Minibinder substitutions against a Thalassolituus glycoside hydrolase

Target, a glycoside hydrolase family 16 protein from Thalassolituus sp. (possibly a single domain): MQYQPGRRRDAINHPNSVEVVDGRLIITTSSQGGETPTTGMIRTKKEFLYGYFETKVRFQKHQGHWSAMWLQSSIINQFLTPTQGGVEFDIFEYRANQPDIIQTALHWGGYGDNHQIQKQLSEISNNTENPWYIIGGLWTEAGWKVYINGNKYAEFDHPVSSQFQYIVLSLEVSKWAGEIPKNQFQDSVEFDYIRVYGEFK

Starting binder, 74 residues: MDDFDFLDKKANAIRLLKLLANTDDPEVLRLLLKQLKEKSGFYEIRFEKDEDDDDDDIVVVVEGETVDDDDDDV

Predicted structure:
């Protein structure tokens, strides 16, 4: 389903920016030049409590936007503690102005004055011969781990969520990801699959 | 896949997640993740547009066993 449709950061989330081609999900950010870019953000209707969340992903190539797979709580702004309000768990955030780095993060306590963040930056090997990465986020009652191509690269043992959370897929636009193209451009992230192993509801 | 086979693989996934929660050894974690992927059931989240109205909801959830074909090779 569409997640936060309309203006967000330096772009406009639009349903036409999200396509399914041969079973792959493609999120495209684009501009005709001189206008606010369009991009996409979607969530699952289903929510999960714990599990291993795996994607096979091909990252976008240019600066000014970043791709992510993340877990969100519908009540994150209502409570200060992750036990009651859940977290935002960013399994990966990738931006092409830092092409050798993936960010993993936890956010909690809402996005106002009580907002908390814990993050890890991990170096990755760029492989121009195989542009696909297999990235998995493990969420248990003991905490969070993230794996790239079967190797652990991030771990948090606190804070832990015990709330149902949904999957978000996004390609967002802001200067955090480098210079936003001023001319006509088009760039995409591709998700070949998303699989959830573990407890279902 | 019939309901009994999926329930067995779901129970195996829950058991393996509990084992994963209780180990920090990188080699053991890697082997347990491999077992999870090979021997448990999963949701595969597929996206398709709703054909019936202007609602752009793109969610299809497919339940099944671990797929052994091209899913692990790319």
């Amino acid at each position: 389903m569409q997640y936060q449709p309309g203006r967000r950061r330096d772009a406009i989330n639009h349903p036409n920016s999200v396509e399914v081609v041969d079973g792959r999900l493609i999120i495209t950010t684009s501009s005709q030049g001189g206008e606010t870019p369009t991009t996409g953000m979607i969530r699952t209707k289903k929510e999960f409590l714990y599990g291993y969340f795996e994607t096979k992903v091909r990252f976008q190539k240019h600066q000014g936007h970043w791709s992510a797979m993340w877990l969100q709580s519908s009540i994150i702004n209502q409570f200060l503690t992750p036990t009651q309000g859940g977290v935002e768990f960013d399994i990966f955030e990738y931006r092409a102005n830092q092409p050798d780095i993936i960010q993993t993060a936890l956010h909690w306590g809402g996005y106002g004055d009580n907002h908390q963040i814990q993050k890890q930056l991990s170096e990755i090997s760029n492989n121009t011969e195989n542009p696909w990465y297999i990235i998995g986020g493990l969420w248990t009652e003991a905490g969070w781990k993230v794996y790239i191509n079967g190797n652990k690269y991030a771990e948090f043992d606190h804070p832990v969520s015990s709330q149902f959370q949904y999957i978000v897929l996004s390609l967002e636009v802001s200067k955090w990801a480098g210079e936003i193209p001023k001319n006509q451009f088009q760039d995409s992230v591709e998700f070949d699959y998303i699989r959830v192993y573990g407890e279902f509801k | 896949m019939d309901d009994f086979d999926f329930l067995d693989k779901k129970a195996n996934a829950i058991r393996l997640l509990k084992l994963l929660a209780n180990t920090d050894d990188p080699e053991v974690l890697r082997l347990l993740l491999k077992q999870l992927k090979e021997k448990s059931g999963f949701y595969e989240i597929r996206f398709e547009k709703d054909e019936d109205d202007d609602d752009d909801d793109i969610v299809v959830v497919v339940e099944g066993e671990t797929v052994d074909d091209d899913d692990d090779d790319v």

The site consists mostly of target strands and adjoining loops. Binder helix 1 lies near target G198 and E199, while helix 2 covers target Y52, E54, Y147 and Y197. Binder strand 1 pairs its backbone with target I194 and V196, and strand 2 reaches target V18. All structures and binding effects here are computed predictions, not measurements.

Step 1. Predicted affinity after F42E/T66H falls below that of the starting design. Binder F42, on strand 1, rests against target R195 and Y197, while loop residue T66 has no lasting contact. The variant cannot be placed reliably on the target. Glutamate could in principle pair with the arginine, but losing the ring may cost more. The effect of T66H cannot be separated out.

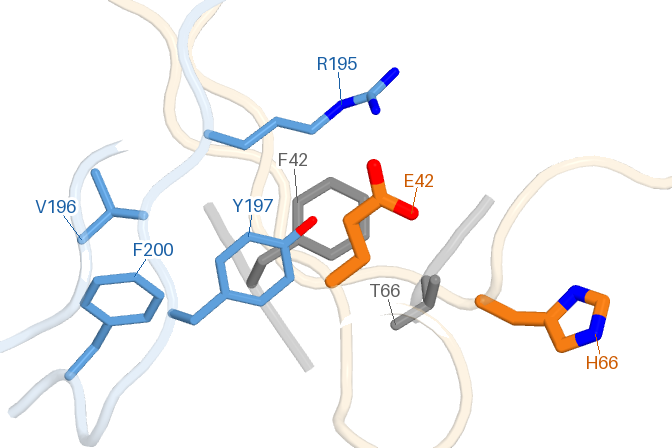
F42E/T66H near target R195, V196, Y197 and F200, with old side chains gray, new ones orange and target residues blue. Only one of the repeated predictions is pictured each time, with dashes for its possible hydrogen bonds; the text counts only contacts that most of the models share.

Step 2. The L36Y variant looks, in the model, like a worse binder than the starting design. Binder L36, on helix 2, sits against target Y52 and Y197. With tyrosine there, no dependable binding position emerges, which suggests that the space beside these two rings suits a compact hydrocarbon better than a long, polar-tipped ring.

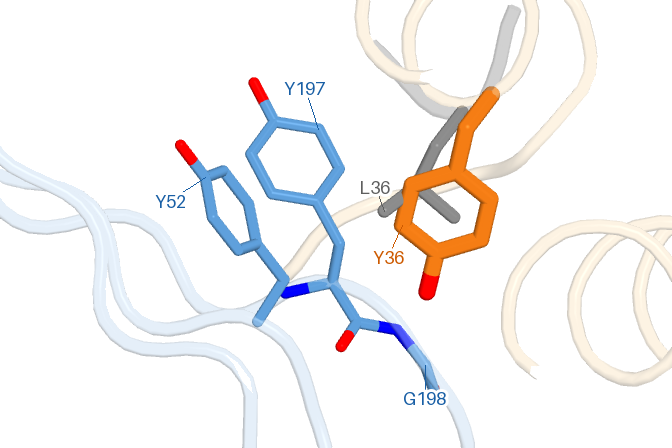
L36Y beside target Y52, Y197 and G198.

Step 3. Under D57Q/D71V, the interface is predicted to become neither stronger nor weaker. Binder loop residue D57 gives up a salt bridge with target K45, and position 71 stays clear of the target either way. The bridge appears to contribute little, as is common for exposed charge pairs. The starting design remains the current lead.

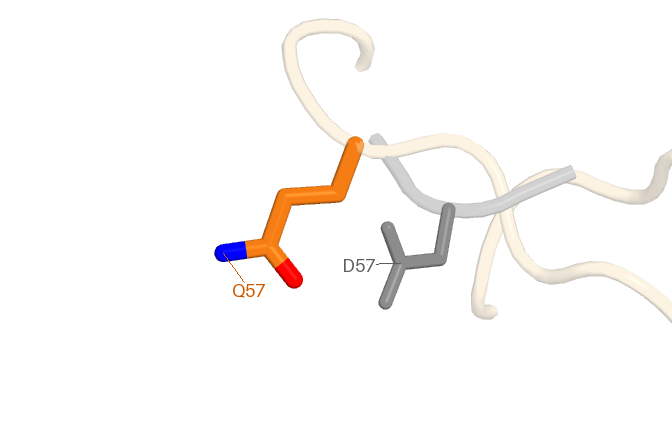
D57Q, with the old binder laid onto the new pose and no target residue close enough to draw.

Step 4. K10W is expected to leave affinity about unchanged. Binder K10, on helix 1, has no persistent partner, whereas tryptophan reaches target G198. Touching a loop glycine probably buries too little of the large ring to matter, and the substitution is dropped.

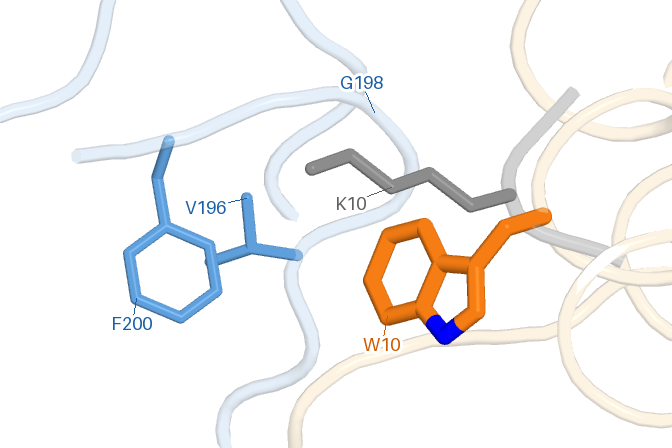
K10W near target V196, G198 and F200.

Step 5. In the I14Y variant, modelled binding is about as strong as in the current lead. Binder I14, on helix 1, leans on target E199, and tyrosine does not maintain that contact. This meeting of a hydrocarbon with a charged loop residue seems dispensable, but the lead keeps isoleucine.

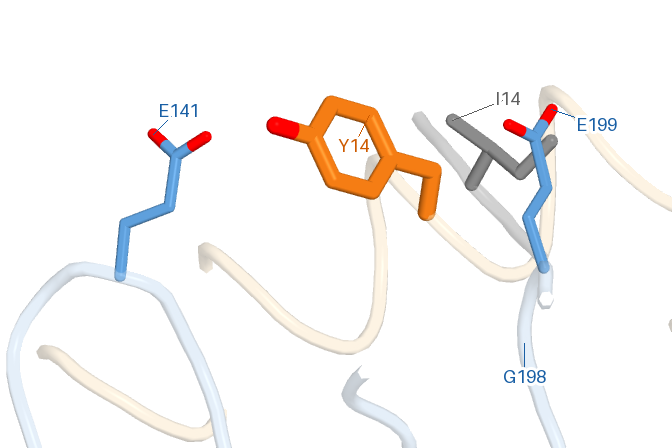
I14Y near target E141, G198 and E199.

Step 6. L17W/S40V/Y43D/D71E seems, by prediction, to hurt binding. In the lead, binder L17 meets target G51, S40 grazes target Y197, and D71 is free. Binder Y43 forms a backbone hydrogen bond with target V196 and lies against target F200. The variant has no trustworthy placement. Crowding by tryptophan is plausible, as is a strand weakened by aspartate, but neither cause is isolated.

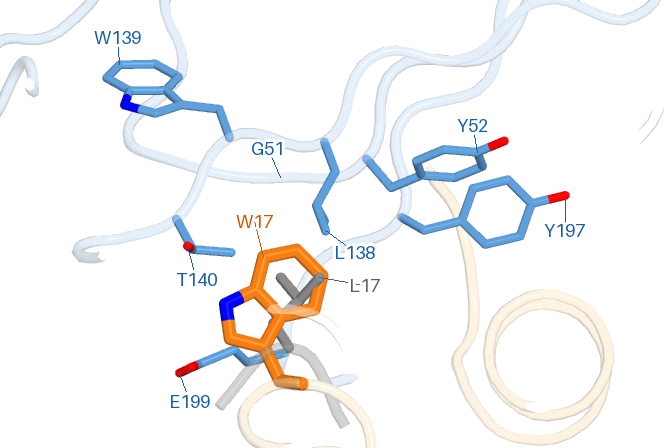
L17W among target G51, Y52, L138, T140 and Y197.

Step 7. Computed affinity after K37R rises above that of the current lead. On binder helix 2, arginine keeps the lysine's salt bridge to target E54 but lets go of target Y197. Its broad guanidinium group may engage the carboxylate better. Other contacts shift too: binder L17 and S40 settle against target Y197, and binder L20 against target Y147, while the binder loses contacts with target G51 and T140 and a hydrogen bond to target K145. The gain may come from either effect, and K37R is carried forward.

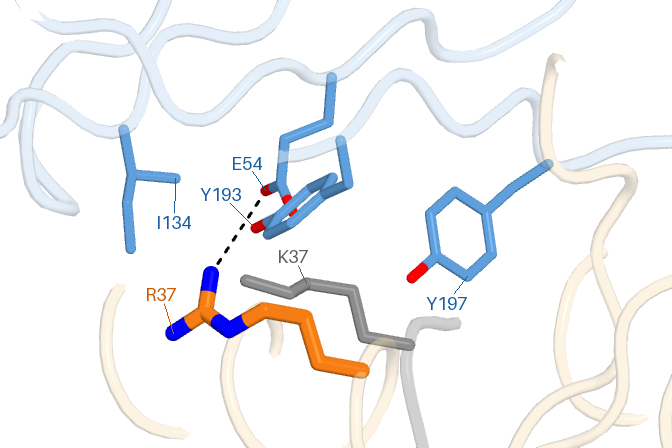
K37R with target E54, I134, Y193 and Y197.

Step 8. The R30H/F42L variant is predicted to be a far worse binder than the current lead. Binder R30, on helix 2, touches target G150, and binder F42 covers target R195 and Y197. The variant finds no convincing position. As in step 1, the ring at 42 is gone, hinting that a greasy side chain alone is insufficient there, although R30H could share the blame.

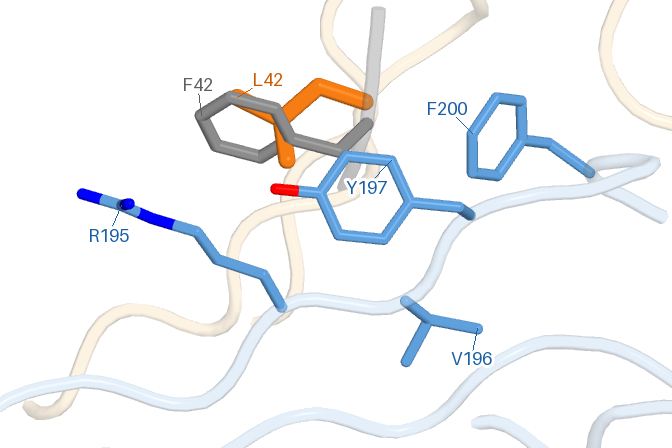
F42L near target R195, V196, Y197 and F200.

Step 9. Under I45V/V60L, the modelled interface becomes stronger. On binder strand 1, the smaller V45 keeps the backbone bond to target I194 and contact with target T44, but withdraws from target I167 and V196. On strand 2, V60 touches only target T44, whereas L60 also reaches target I42, R43 and L169. Leucine seems to fill this partly hydrophobic patch more fully, perhaps using room that valine frees. The credit belongs to the pair, and both join the lead.

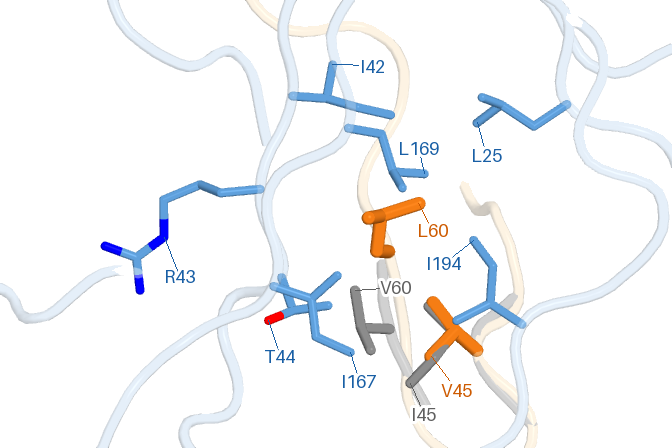
I45V/V60L among target L25, I42, R43, T44, I167, L169 and I194.

Step 10. F42Y in the binder is expected to leave affinity intact. Tyrosine preserves the contacts with target R195 and Y197 and adds a hydrogen bond to that arginine, while small contacts elsewhere come and go. Either ring apparently serves, with the new bond perhaps only replacing one to water. The lead is unchanged.

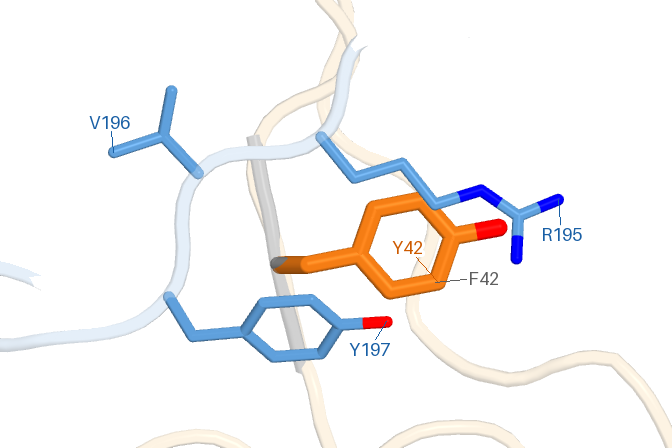
F42Y against target R195, V196 and Y197.

Step 11. In the R37H/F42L/D55R/L60I variant, predicted binding is much weaker than in the current lead. Binder D55 has no regular partner, but R37 bridges to target E54, F42 covers target R195 and Y197, and L60 fills the patch by target I42. No reliable complex results. Histidine is shorter than arginine and mostly neutral, leucine lacks a ring, and isoleucine branches closer to the backbone, so any of these could contribute.

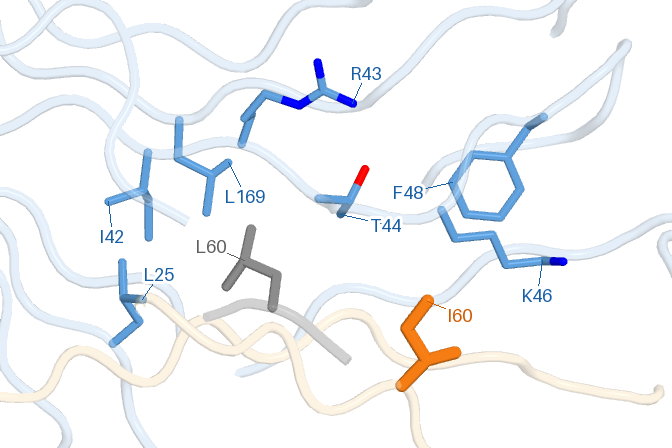
L60I near target I42, R43, T44 and L169, with the variant laid onto the earlier design's pose.

Step 12. F42Y/F47P/D57Q/I58V seems to help binding in the model. Binder Y42 retains the ring's contacts, and P47, despite its smaller size, still meets target V20 and L25. Binder Q57 rests on target P15, which aspartate only brushes, and V58 adds target I42 to its contacts with target V18 and E19. Binder E44 regains a salt bridge to target R195. F42Y and D57Q look neutral in earlier steps, so a closer fit at 47 and 58 is a reasonable but unproven explanation. All four are kept.

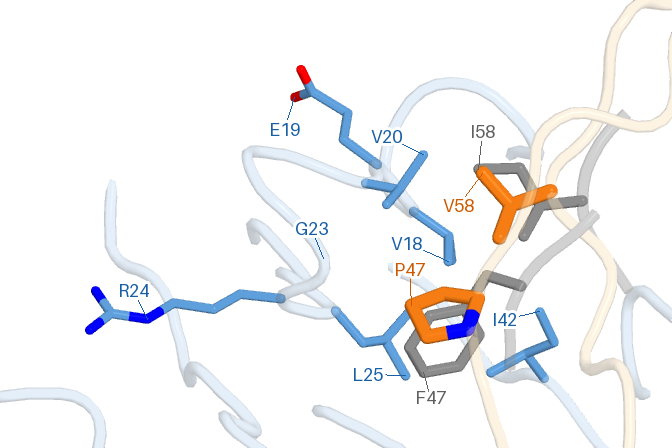
F47P/I58V beside target V18, E19, V20, L25 and I42.

Step 13. Predicted affinity after L60E/D70E stands far below that of the current lead. Binder position 70 is out of contact throughout, but E60 loses the leucine's hold on target I42, R43 and T44. The binder shifts, drawing toward target M1 and Q2 and losing contacts with target P15, V18 and R195. The likely cause is the cost of burying a charge in the leucine's place, even with an arginine nearby.

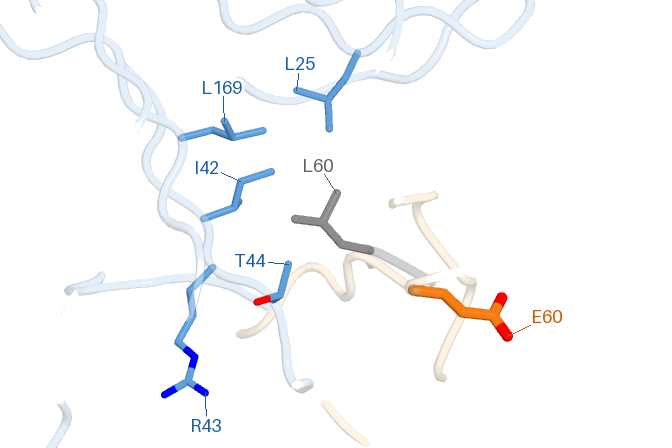
L60E near target L25, I42, R43, T44 and L169.

Step 14. The L33Y/R37N/Y43L/L60N variant looks, by computation, like a far worse binder. In the lead, binder L33 nestles against target Y52, Y147 and G150, R37 pairs with target E54, Y43 lies on target F200, and L60 covers target I42. The variant's position is uncertain. Added bulk at 33, a lost charge, a lost ring and a polar group at 60 could each do harm.

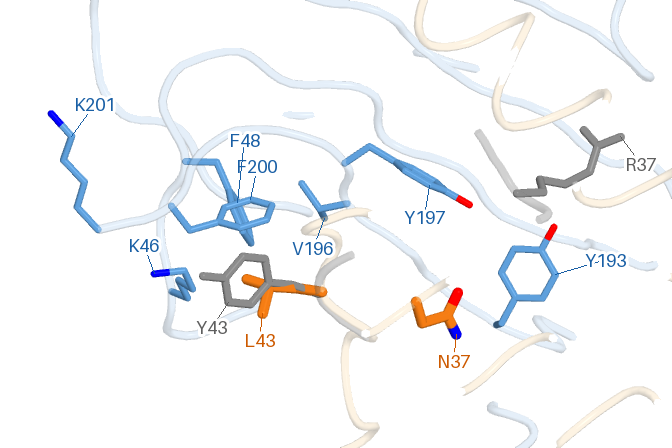
R37N/Y43L near target F48, Y193, V196, Y197 and F200.

Step 15. Under D69L, the predicted interface is neither stronger nor weaker. This binder loop position makes no sustained contact with either side chain, so the added hydrophobic surface has nothing to bury against. Binder L20 picks up target Y52 without evident benefit, and the lead stays.

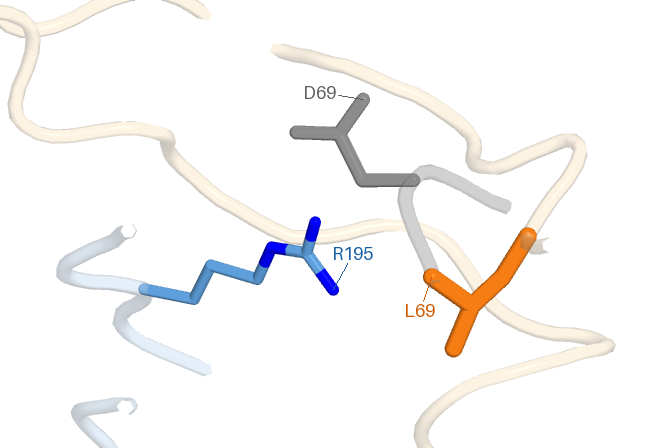
D69L with target R195.

Step 16. L20Y is expected to lower affinity. Binder L20, on helix 1, tucks against target L138 and Y147, and tyrosine holds neither. The larger, more polar ring probably does not fit this hydrophobic spot, and a new contact between binder V58 and target V20 fails to compensate.

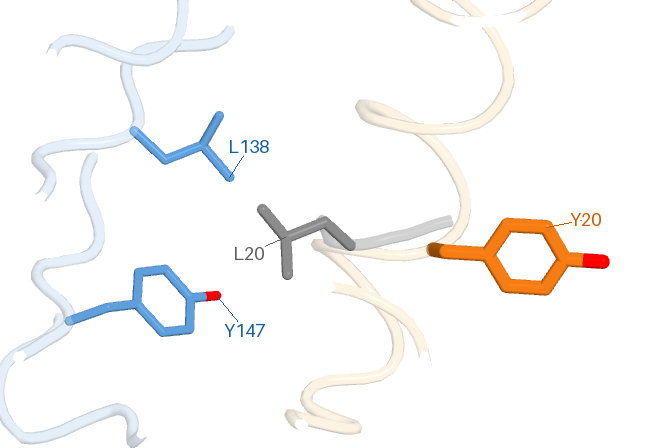
L20Y beside target L138 and Y147.

Step 17. In the L29I variant, computed binding is stronger than in the current lead. Both side chains, on binder helix 2, lie against target Y147, so the contacts do not explain the gain. Isoleucine may simply match the ring's surface better. The substitution is kept.

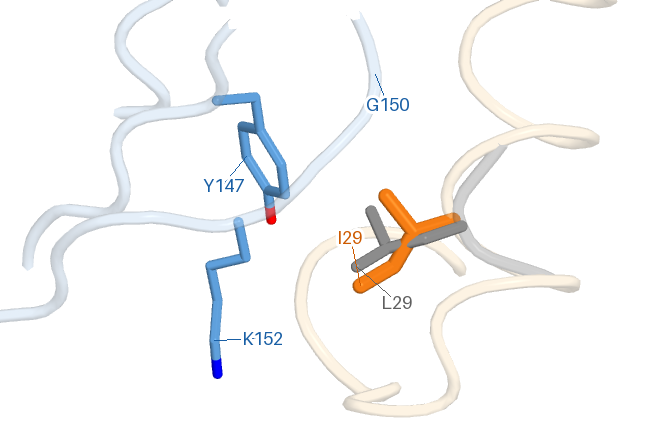
L29I near target Y147, G150 and K152.

The best design overall carries L29I/K37R/F42Y/I45V/F47P/D57Q/I58V/V60L. It is predicted to bind far better than the starting design, and its interface is modelled with confidence.

Final binder: MDDFDFLDKKANAIRLLKLLANTDDPEVIRLLLKQLREKSGYYEVRPEKDEDDDDDQVVLVVEGETVDDDDDDV

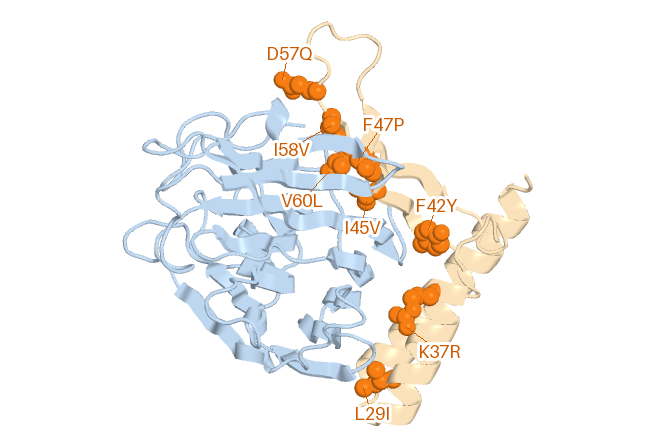
The final complex, with the target pale blue, the binder pale orange and side chains that differ from the start as orange spheres.

The predictions favor aliphatic side chains on the binder helices against target Y52, L138, Y147 and Y197: leucine at 20 and 36, and isoleucine at 29. Binder L17 and L33 share this surface, although they change only alongside other substitutions. Arginine is preferred to lysine at binder 37, opposite target E54.

On strand 1, the favored designs keep an aromatic ring at binder 42 over target R195 and Y197, and backbone pairing from binder 43 and 45 to target V196 and I194. Leucine at binder 60, together with valine at 45, suits the patch around target I42 and T44. Compact residues at binder 47 and 58 fit near target V18, V20 and L25, on the evidence of one combined step.

The predictions argue against tyrosine at binder 20 or 36 and, less directly, against losing the ring at 42 or putting a charged or polar residue at 60. Added bulk at binder 10 or 14, or hydrophobic residues at 69 or 71, brings no predicted benefit.